# Design review: an antibody Fv against the SEA domain of transmembrane protease serine 11F

The target is the SEA domain of human transmembrane protease serine 11F.

Target sequence: KSFYYLASFKVTNIKYKENYGIRSSREFIERSHQIERMMSRIFRHSSVGGRFIKSHVIKLSPDEQGVDILIVLIFRYPSTDSAEQIKKKIEKALYQSLKTKQLSLTINKPSFRLTPIDS

Starting Fv, numbered sequentially along each chain: VH: QVQLVQSGAEVKKPGASVKVSCKASGYTFTKYLINWMRQAPGQGLEWMGWILPSSGITTYADKFQGRVTFTLDTSISTAYMELSRLRSDDTAVYYCARSKVLPGRGNPDKWGQGTLVTVSS VL: DVVMTQSPLSLPVTLGQPASISCRSSQSLVNFIGKTLLHWYLQKPGQSPQLLIYLVSKRAWGVPDRFSGSGSGTDFTLKISRVEAEDVGVYYCMQTVDFPYTFGQGTKLEIK

The predicted pose of the binder on its target:
């Protein structure tokens, strides 16, 4: 079963560009792909790596210290598993990856929010 | 029975702020987005944004960014919309409505009764 | 912004006759998981909007079988097989594929 999560977080080492508000723009597409690749790097070689399917950037928004990211994360787990238990596993894997992996984009850990959603 | 009950009509002067409440009942408040829409007299519907009660994640339509704030009091299953620096063209009926969370849905399925906000000098 | 264009904007209909409302979008309404996020609402006089159809063709709970939705990509249709007096009001299509969510201009259905 596919479990969907809505996530938001700040990236602090990039500046917001006006074209990020236009989904068809080159700037939005390129930045979104970079963020999606970062999500894959965070989760694919982690405690939830066999469960991660993909992510999809929904929106990029201006922030005083960078860019706010709104993104959907998709994981595969048995249909009997709890979305709240899976959420905790995802959060643990994220924080571990942020400590151990070198990433080109800097995520502000305190800004990370994760919510189970229906597909 | 799912209900969204909004606060009463308001009359405001230009430059003021208004805060509209939306009290939810009959469902698990934290499982659904609360959307805000408005409808100027004789006009169509305009989406203003939504808030997810379980986490506080918000999205505002760009037109309202910087003037609108969505807040919650989850202890009483209530959402609030505050619109600042009011202008006469903000005169409208304001609606709250719940929806299932993205990405397979997003359509508001239950609406409040509406709150008329009149902005006049 | 995704522009939603309805036609006609005014629709006088004789009781018992069919009615059809068109909605066109400026972009595809198919999202990244393959769902088409087009919905229809009825706002009866003096009331809040009510959901009629979601995801192009799915009737909301309690909506009569005489309402049906169809379409794909950017072109969508709402049909009422036999108009009843209670169907009077303004019909709106809505997309939820991209922010901001947007509505069509509305189609006012009236009984002749």
């Amino acid at each position: 079963k596919s479990f969907y999560y809505l996530a938001s977080f700040k990236v602090t080492n990039i500046k917001y560009k006006e074209n990020y508000g236009i989904r068809s723009s080159r700037e939005f597409i390129e930045r979104s792909h970079q963020i999606e690749r970062m999500m894959s790097r965070i989760f694919r070689h982690s405690s939830v790596g066999g469960r991660f399917i993909k992510s999809h950037v929904i929106k990029l928004s201006p922030d005083e210290q960078g860019v706010d990211i709104l993104i959907v994360l998709i994981f595969r787990y048995p249909s009997t598993d709890s979305a709240e238990q899976i959420k905790k596993k995802i959060e643990k894997a994220l924080y571990q990856s942020l400590k151990t992996k070198q990433l080109s984009l800097t995520i502000n850990k305190p800004s990370f929010r994760l919510t189970p959603i229906d597909s | 029975q799912v209900q969204l009950v909004q606060s009463g009509a308001e009359v405001k002067k230009p430059g003021a702020s208004v805060k509209v409440s939306c009290k939810a009942s009959g469902y698990t408040f934290t499982k659904y987005l609360i959307n805000w829409m408005r409808q100027a007299p004789g006009q169509g519907l305009e989406w203003m944004g939504w808030i997810l009660p379980s986490s506080g994640i918000t999205t505002y339509a760009d037109k309202f960014q910087g003037r609108v704030t969505f807040t919650l009091d989850t202890s009483i299953s209530t959402a609030y919309m505050e619109l600042s620096r009011l202008r006469s063209d903000d005169t409208a009926v304001y609606y709250c409505a719940r929806s299932k969370v993205l990405p397979g849905r997003g359509n508001p399925d239950k609406w409040g009764q509406g709150t008329l906000v009149t902005v006049s000098s | 912004d995704v522009v939603m264009t309805q036609s006609p904007l005014s629709l006088p209909v004789t009781l018992g006759q069919p009615a059809s409302i068109s909605c066109r979008s400026s972009q595809s309404l198919v999202n990244f998981i393959g769902k088409t996020l087009l919905h229809w609402y009825l706002q009866k006089p003096g009331q809040s909007p009510q959901l009629l159809i979601y995801l192009v063709s799915k009737r909301a709970w309690g909506v009569p079988d005489r309402f049906s939705g169809s379409g794909s990509g950017t072109d969508f249709t709402l049909k009422i097989s036999r108009v009843e007096a209670e169907d009077v009001g303004v019909y709106y299509c809505m997309q939820t594929v991209d922010f901001p969510y947007t509505f069509g201009q509305g189609t006012k259905l009236e009984i002749k």

All structures and outcomes here are computed predictions, and none has been confirmed by experiment.

## Light CDR3 and target R23

The first candidate makes two substitutions in the starting design, light D98E and P100L. Light D98 forms a salt bridge with target R23, while light P100 has no stable contact. For this binder, the pair is predicted to help binding, and the candidate becomes the reference, the design on which further substitutions are made.

Light E98 keeps the bridge, hydrogen-bonds to target H56 and reaches target I58. Light L100 lies against target R23, I58 and K59. Both side chains probably benefit from greater reach, though their shares cannot be separated.

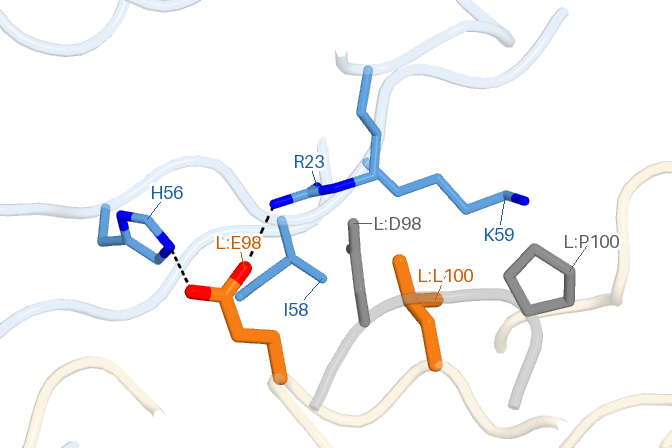
Light D98E and P100L beside target R23, H56, I58 and K59, with old side chains gray, new ones orange and target residues blue. Dashes in these pictures mark polar contacts in a single prediction; the text follows the consensus of the predictions, so the two can differ.

## Heavy CDR2 and the loops near target Y4 and S119

The next candidate combines heavy S55D, G104S and R105K. Of the original residues, only heavy S55 engages the target, through a hydrogen bond to T115. At a first look, the set seems binding-neutral in the model, and the reference stands. Heavy D55 makes the same bond, heavy S104 grazes target S119 and heavy K105 stays free, so little appears to be added.

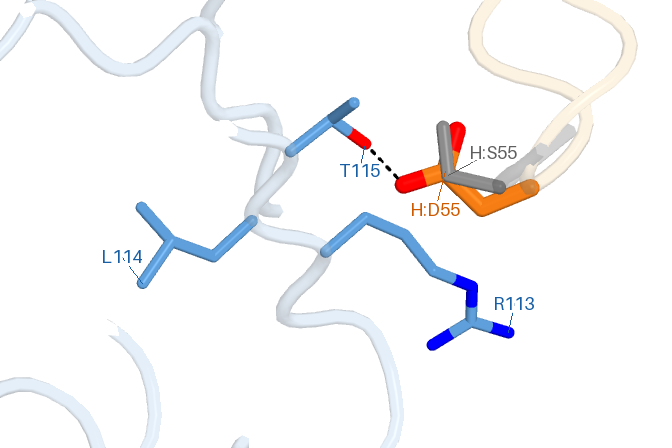
Heavy S55D beside target R113, L114 and T115.

Heavy S55D is then paired with light I33F, replacing an isoleucine that rests on target Y4. Engineered into the reference, the substitutions preserve predicted binding and are not kept. Heavy D55 bonds to target T115 and leans on R113, while light F33 still meets target Y4. Nearby, heavy P103 trades target Y4 for D118 and S119, so gains and losses may cancel.

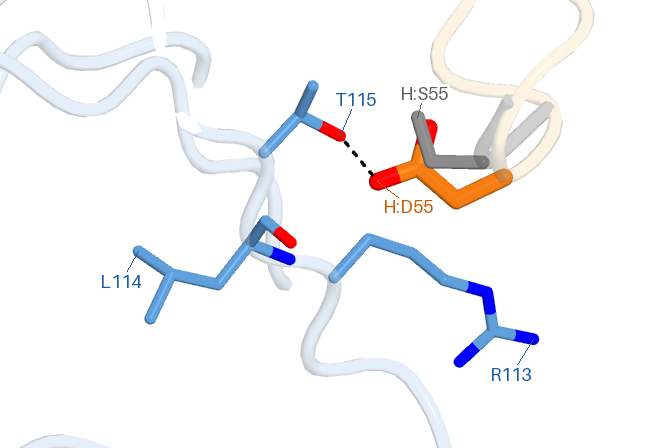
Heavy S55D with target R113 through T115.

Another candidate joins heavy G104S with light I33F and L37A. Light I33 touches target Y4, and the other two positions have no lasting partner. For this binder, the combination is predicted to help binding, and all three substitutions enter the reference.

The contacts do not explain the gain: light F33 stays on target Y4, and neither heavy S104 nor light A37 holds the target. The smaller alanine might let neighbouring loops settle differently, but it is not tested alone.

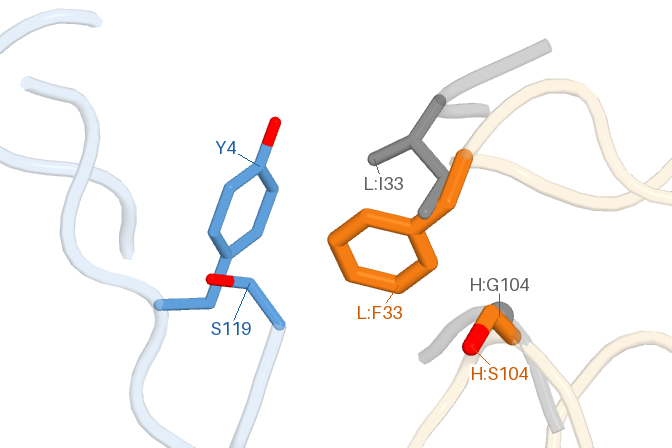
Light I33F and heavy G104S with target Y4 and S119.

## The CDR3 loops and their neighbours

Heavy T59L and P103N come next, with light L100A. Heavy T59 skims target K59 and L70, heavy P103 rests on target I117, and light L100 covers target R23, I58 and K59. On a quick reading of the prediction, the set seems to hurt binding badly, and it is dropped.

Heavy L59 packs more fully, and heavy N103 gains a backbone hydrogen bond with target D118. However, light A100 reaches nothing, and heavy W50 leaves target L6 and L70. The lost nonpolar packing plausibly outweighs the additions.

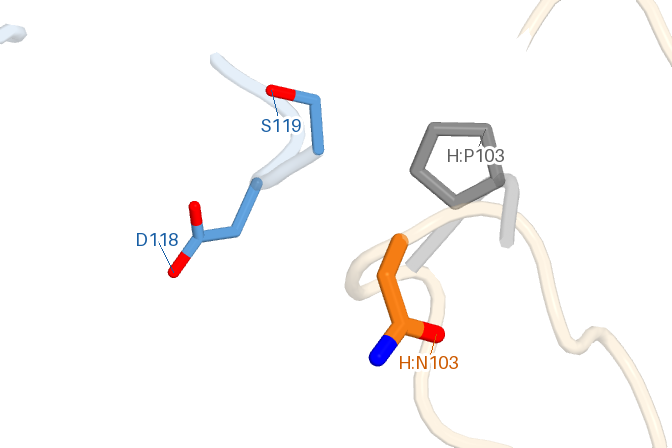
Heavy P103N beside target D118 and S119.

The following candidate carries heavy V101I and light F33I. Heavy V101 touches target I117 and shares a backbone hydrogen bond with D118, while light F33 sits on target Y4. Built into the reference, the pair leaves modelled binding about level and is not adopted. Both replacements keep those contacts, which suggests that these sites accept more than one hydrophobic shape.

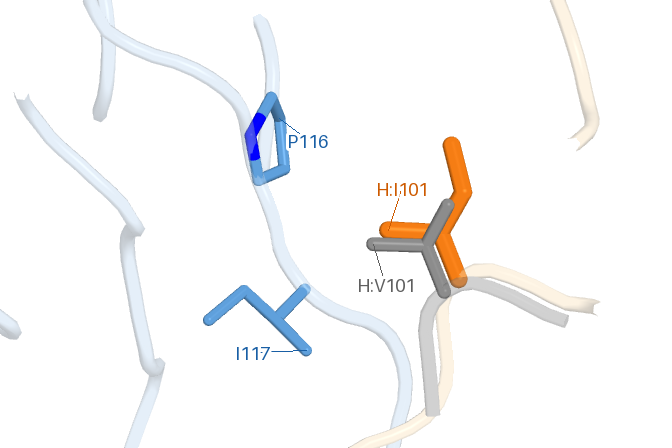
Heavy V101I beside target P116 and I117.

Heavy L102F and light L100P replace two leucines, the first lying against target D118 and S119, the second against target R23, I58 and K59. For this binder, the pair is predicted to hinder binding severely, so both leucines stay.

Heavy F102 keeps its partners, but light P100 has none, and the backbone hydrogen bond between heavy Y60 and target K59 disappears. Proline is the likelier cause, since its ring folds back onto the backbone and cannot extend as leucine does.

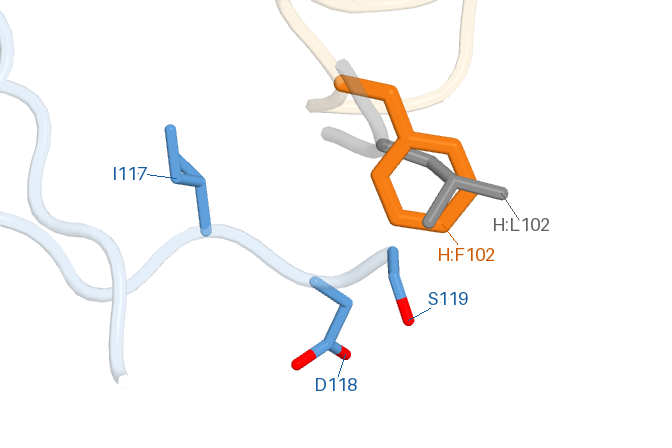
Heavy L102F beside target I117, D118 and S119.

## Heavy CDR2 along target R113 to T115

Heavy S54W and S55Q enlarge adjacent serines. In the current reference, heavy S54 hydrogen-bonds to target T115, and heavy S55 lightly brushes target R113 through T115. At first glance, the pair seems to hurt predicted binding greatly, and it is set aside.

Heavy Q55 lies on target L114 and T115, but heavy W54 finds no stable partner, and heavy I57 loses target L6 and A7. The added bulk may shift the loop off these strands.

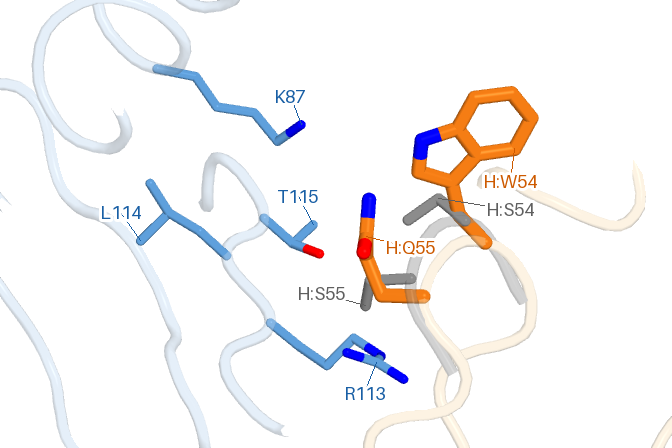
Heavy S54W and S55Q with target K87, R113, L114 and T115.

Heavy L52T and I57N make the same loop more polar. Heavy L52 rests on target T115, while heavy I57 spans target L6, A7, S8 and R113. Introduced into the reference, they sharply loosen computed binding and are not retained.

Heavy T52 hydrogen-bonds to target T115. Heavy N57 bonds to target S8, T115 and the R113 backbone, but no longer covers L6 or A7. Polar groups must give up water to make such bonds, so these probably fail to repay the lost hydrophobic contact.

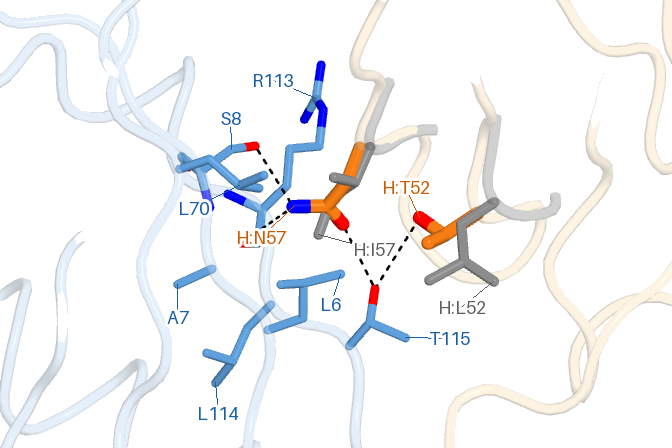
Heavy L52T and I57N among target L6, A7, S8, R113 and T115.

## Around target Y4 and R113 to S119

Heavy P103L and light F99L alter two residues that touch target I117, with light F99 also meeting target L6. For this binder, the pair is predicted to be binding-neutral, leaving the reference unchanged. Heavy L103 adds target Y4, V72 and a backbone bond with D118. Light L99 keeps only target L6, and light F32 loses target Y4 and H56, so packing seems merely to move between loops.

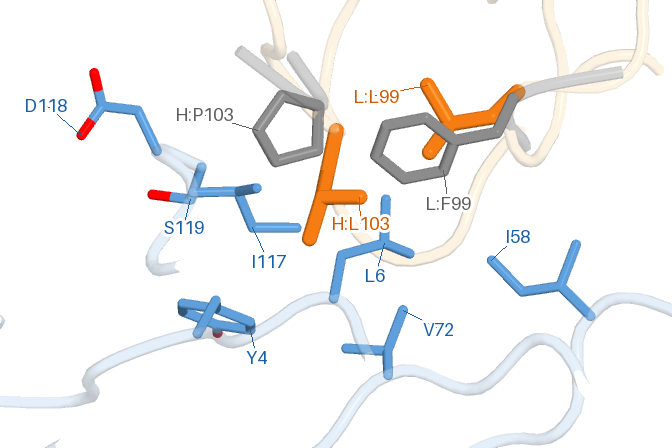
Heavy P103L and light F99L with target Y4, L6, V72, I117 and D118.

Heavy S55D returns alongside light F33L. The serine sits at the edge of target R113 through T115, and the phenylalanine lies on target Y4. In brief, the pair seems neutral for predicted binding and is not carried forward. Heavy D55 hydrogen-bonds to target R113 and T115, and light L33 keeps target Y4. Heavy CDR3 sheds contacts with target I117 and S119, perhaps offsetting the new bonds.

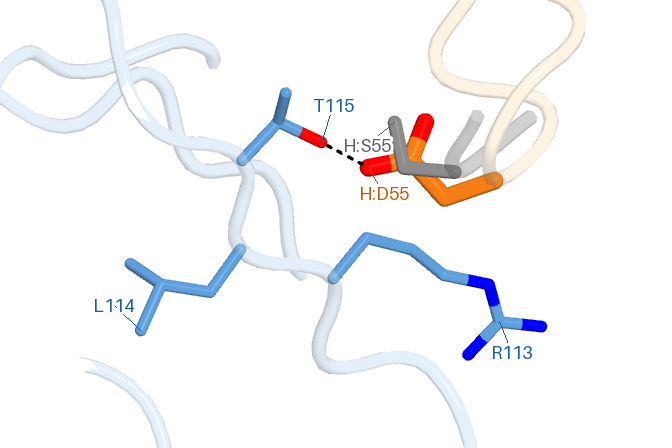
Heavy S55D and target residues R113, L114 and T115.

Heavy L52I and R105K are both conservative. Heavy L52 lies against target T115, while heavy R105 has no regular partner. Engineered into the reference, they slightly tighten predicted binding, and this candidate takes over as the reference.

Heavy I52 only grazes target L6 and T115, and heavy K105 remains free, but heavy I57 now extends to target L114 and T115. The different branching at heavy position 52 may seat its neighbour better, although a contribution from the lysine cannot be excluded.

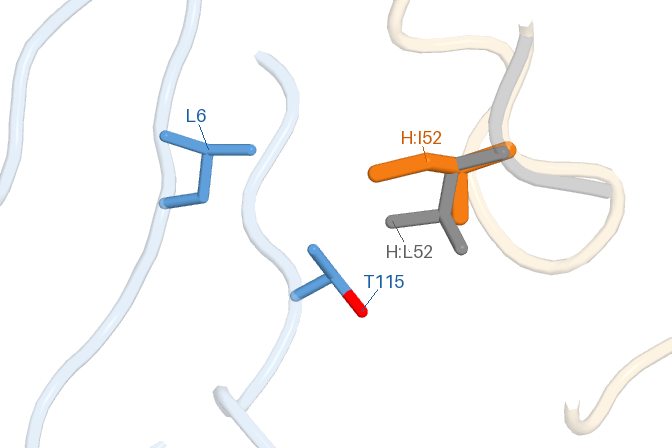
Heavy L52I beside target L6 and T115.

Next are heavy V101F and light F33L. Heavy V101 now makes only glancing contact with target I117, and light F33 remains on target Y4. For this binder, the substitutions are binding-neutral in the model and are left out. Heavy F101 bonds to target D118 through its backbone, so its ring appears to add little. Light L33 touches target Y4 and S119, while light F32 loses target H56 and V72.

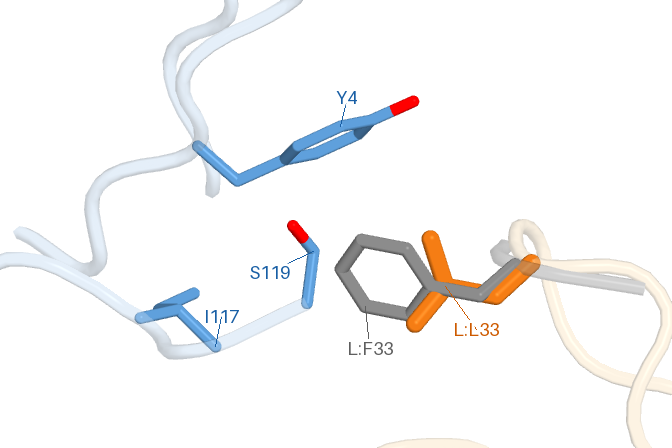
Light F33L with target Y4, I117 and S119.

## Target K59 and the surrounding loops

Heavy S55E and T59E place acids at two lightly engaged positions, the first near target R113 through T115 and the second near target K59 and L70. On a quick review, the pair seems to hurt modelled binding considerably, and the reference holds.

Heavy E55 forms a salt bridge with target K87, and heavy E59 forms one with target K59. Yet heavy I57 loses target L6, A7 and L114. The charge pairs probably cannot compensate for unseating that isoleucine.

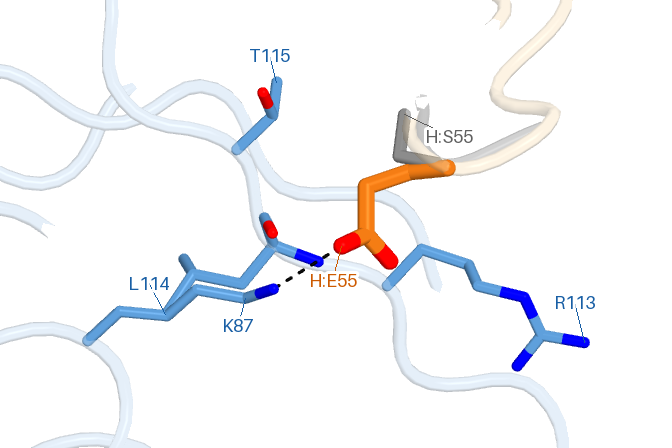
Heavy S55E with target K87, R113, L114 and T115.

Light E98I and L100Q swap the polar and nonpolar character of two sites. Light E98 engages target R23, H56 and I58, and light L100 covers target R23, I58 and K59. Placed in the reference, the pair preserves expected binding but is not taken up.

Light I98 only brushes target R23 and I58, while light Q100 lies along target K59 and hydrogen-bonds to it. The salt bridge thus looks dispensable in this setting, and light position 100 may need reach more than strict hydrophobicity.

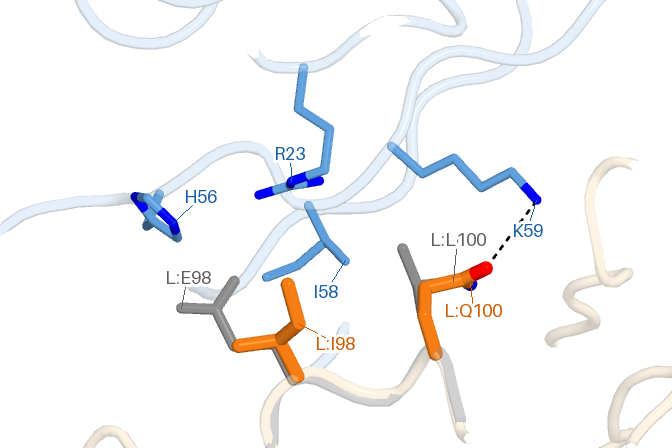
Light E98I and L100Q beside target R23, H56, I58 and K59.

Heavy L102F is now combined with light F33I. The leucine runs along target I117 through S119, and the phenylalanine meets target Y4. For this binder, the pair is computed to be binding-neutral, and the reference is retained. Heavy F102 holds target D118 and S119, and light I33 holds target Y4. This tolerance points to light L100P as the source of the earlier loss with heavy L102F.

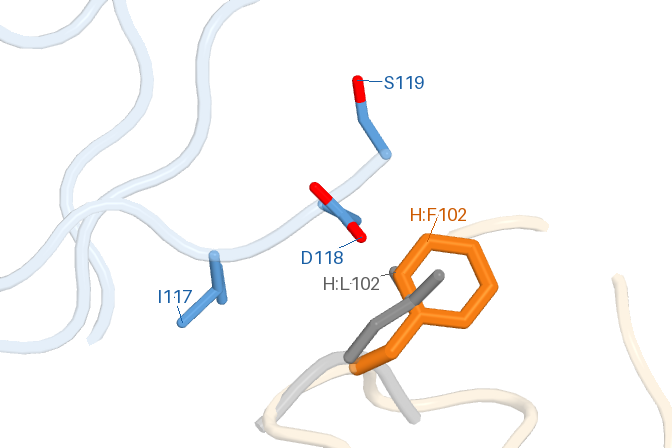
Heavy L102F with target I117 through S119.

Heavy S54F and T59G enlarge one side chain and remove another. Heavy S54 just reaches target T115, and heavy T59 skims target K59 and L70. In short, the pair seems to hurt predicted binding and is discarded.

Heavy F54 settles against target K87, T115 and P116, but heavy G59 has no stable contact. Light F32 also loses target Y4 and V72, and light L100 loses target I58, suggesting that changes in heavy CDR2 can disturb the light chain's fit.

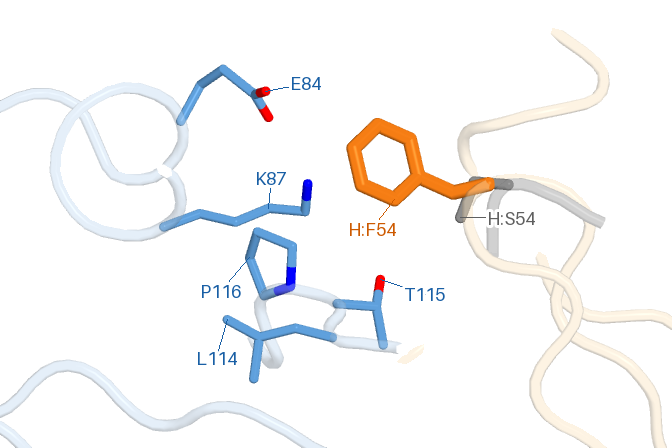
Heavy S54F among target E84, K87, L114, T115 and P116.

## Heavy CDR3 and the light-chain loops

Another candidate brings together heavy L102F with light A37L and L100P. Heavy L102 contacts target I117 through S119, light A37 has no target partner, and light L100 contacts target R23, I58 and K59. Engineered into the reference, the set greatly loosens predicted binding and is rejected.

Light P100 again makes no lasting contact, and heavy F102 moves to target I58, which suggests a shifted pose. Proline is again the main suspect, though restoring light L37 may contribute.

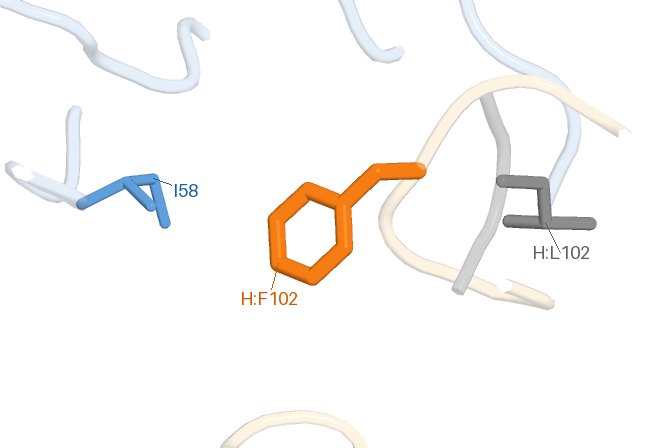
Heavy L102F with target I58.

Heavy L102R and S104Q are tried with light F32S. Heavy L102 lies along target I117 through S119, heavy S104 grazes target S119, and light F32 covers target Y4, H56 and V72. For this binder, the set is predicted to be binding-neutral, and the reference stays.

Heavy R102 forms a salt bridge with target D118, and heavy Q104 bonds to the backbone of target D118 and S119. Light S32 retains only a faint contact with target Y4. The polar gains may balance the lost aromatic packing.

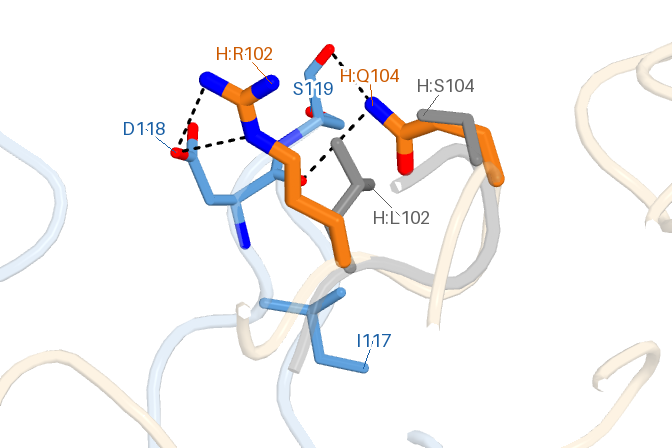
Heavy L102R and S104Q beside target I117, D118 and S119.

## The whole interface

The best design carries heavy L52I, G104S and R105K with light I33F, L37A, D98E and P100L. It is predicted to bind far better than the starting Fv, and its interface is modelled with confidence.

Final sequence: VH: QVQLVQSGAEVKKPGASVKVSCKASGYTFTKYLINWMRQAPGQGLEWMGWIIPSSGITTYADKFQGRVTFTLDTSISTAYMELSRLRSDDTAVYYCARSKVLPSKGNPDKWGQGTLVTVSS VL: DVVMTQSPLSLPVTLGQPASISCRSSQSLVNFFGKTALHWYLQKPGQSPQLLIYLVSKRAWGVPDRFSGSGSGTDFTLKISRVEAEDVGVYYCMQTVEFLYTFGQGTKLEIK

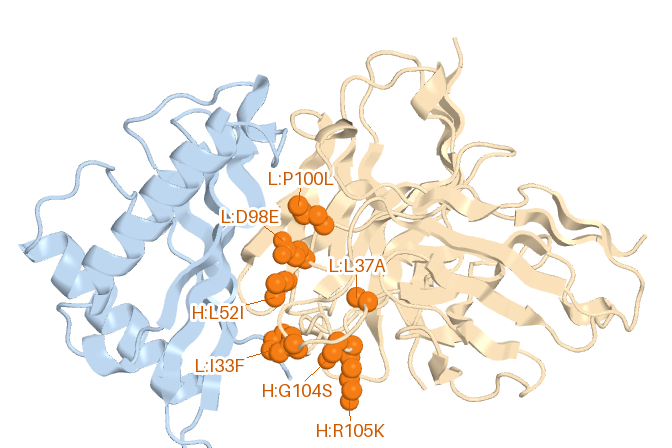
The final complex, with the target pale blue, the binder pale orange and side chains that differ from the start as orange spheres.

The predictions favor a side chain at light position 100 long enough to reach target K59. Leucine serves, and glutamine is tolerated alongside light I98. Light E98 suits target R23 and H56, though it appears replaceable. Framework residues also hold target K59, heavy Y60 by a backbone hydrogen bond and heavy D62 by a salt bridge.

Across the target's strands, the predictions favor hydrophobic cover: heavy I57 over target L6 to S8 and R113 to T115, heavy W50 on target L6 and L70, and light F99 on target L6 and I117. Light position 33 accepts isoleucine, leucine or phenylalanine against target Y4. Light F32 adds aromatic packing, although serine is tolerated when heavy CDR3 gains polar contacts. Near target D118, which pairs with heavy K100, heavy position 102 accommodates leucine, phenylalanine or arginine.

The cautions all rest on combined substitutions. The predictions disfavor proline or alanine at light position 100, large aromatics at heavy 54, glutamine or glutamate at heavy 55, asparagine at heavy 57, and leucine, glutamate or glycine in place of heavy T59. Within heavy CDR2, they favor keeping heavy I57 seated on target L6 and A7 over adding hydrogen bonds or salt bridges at its expense.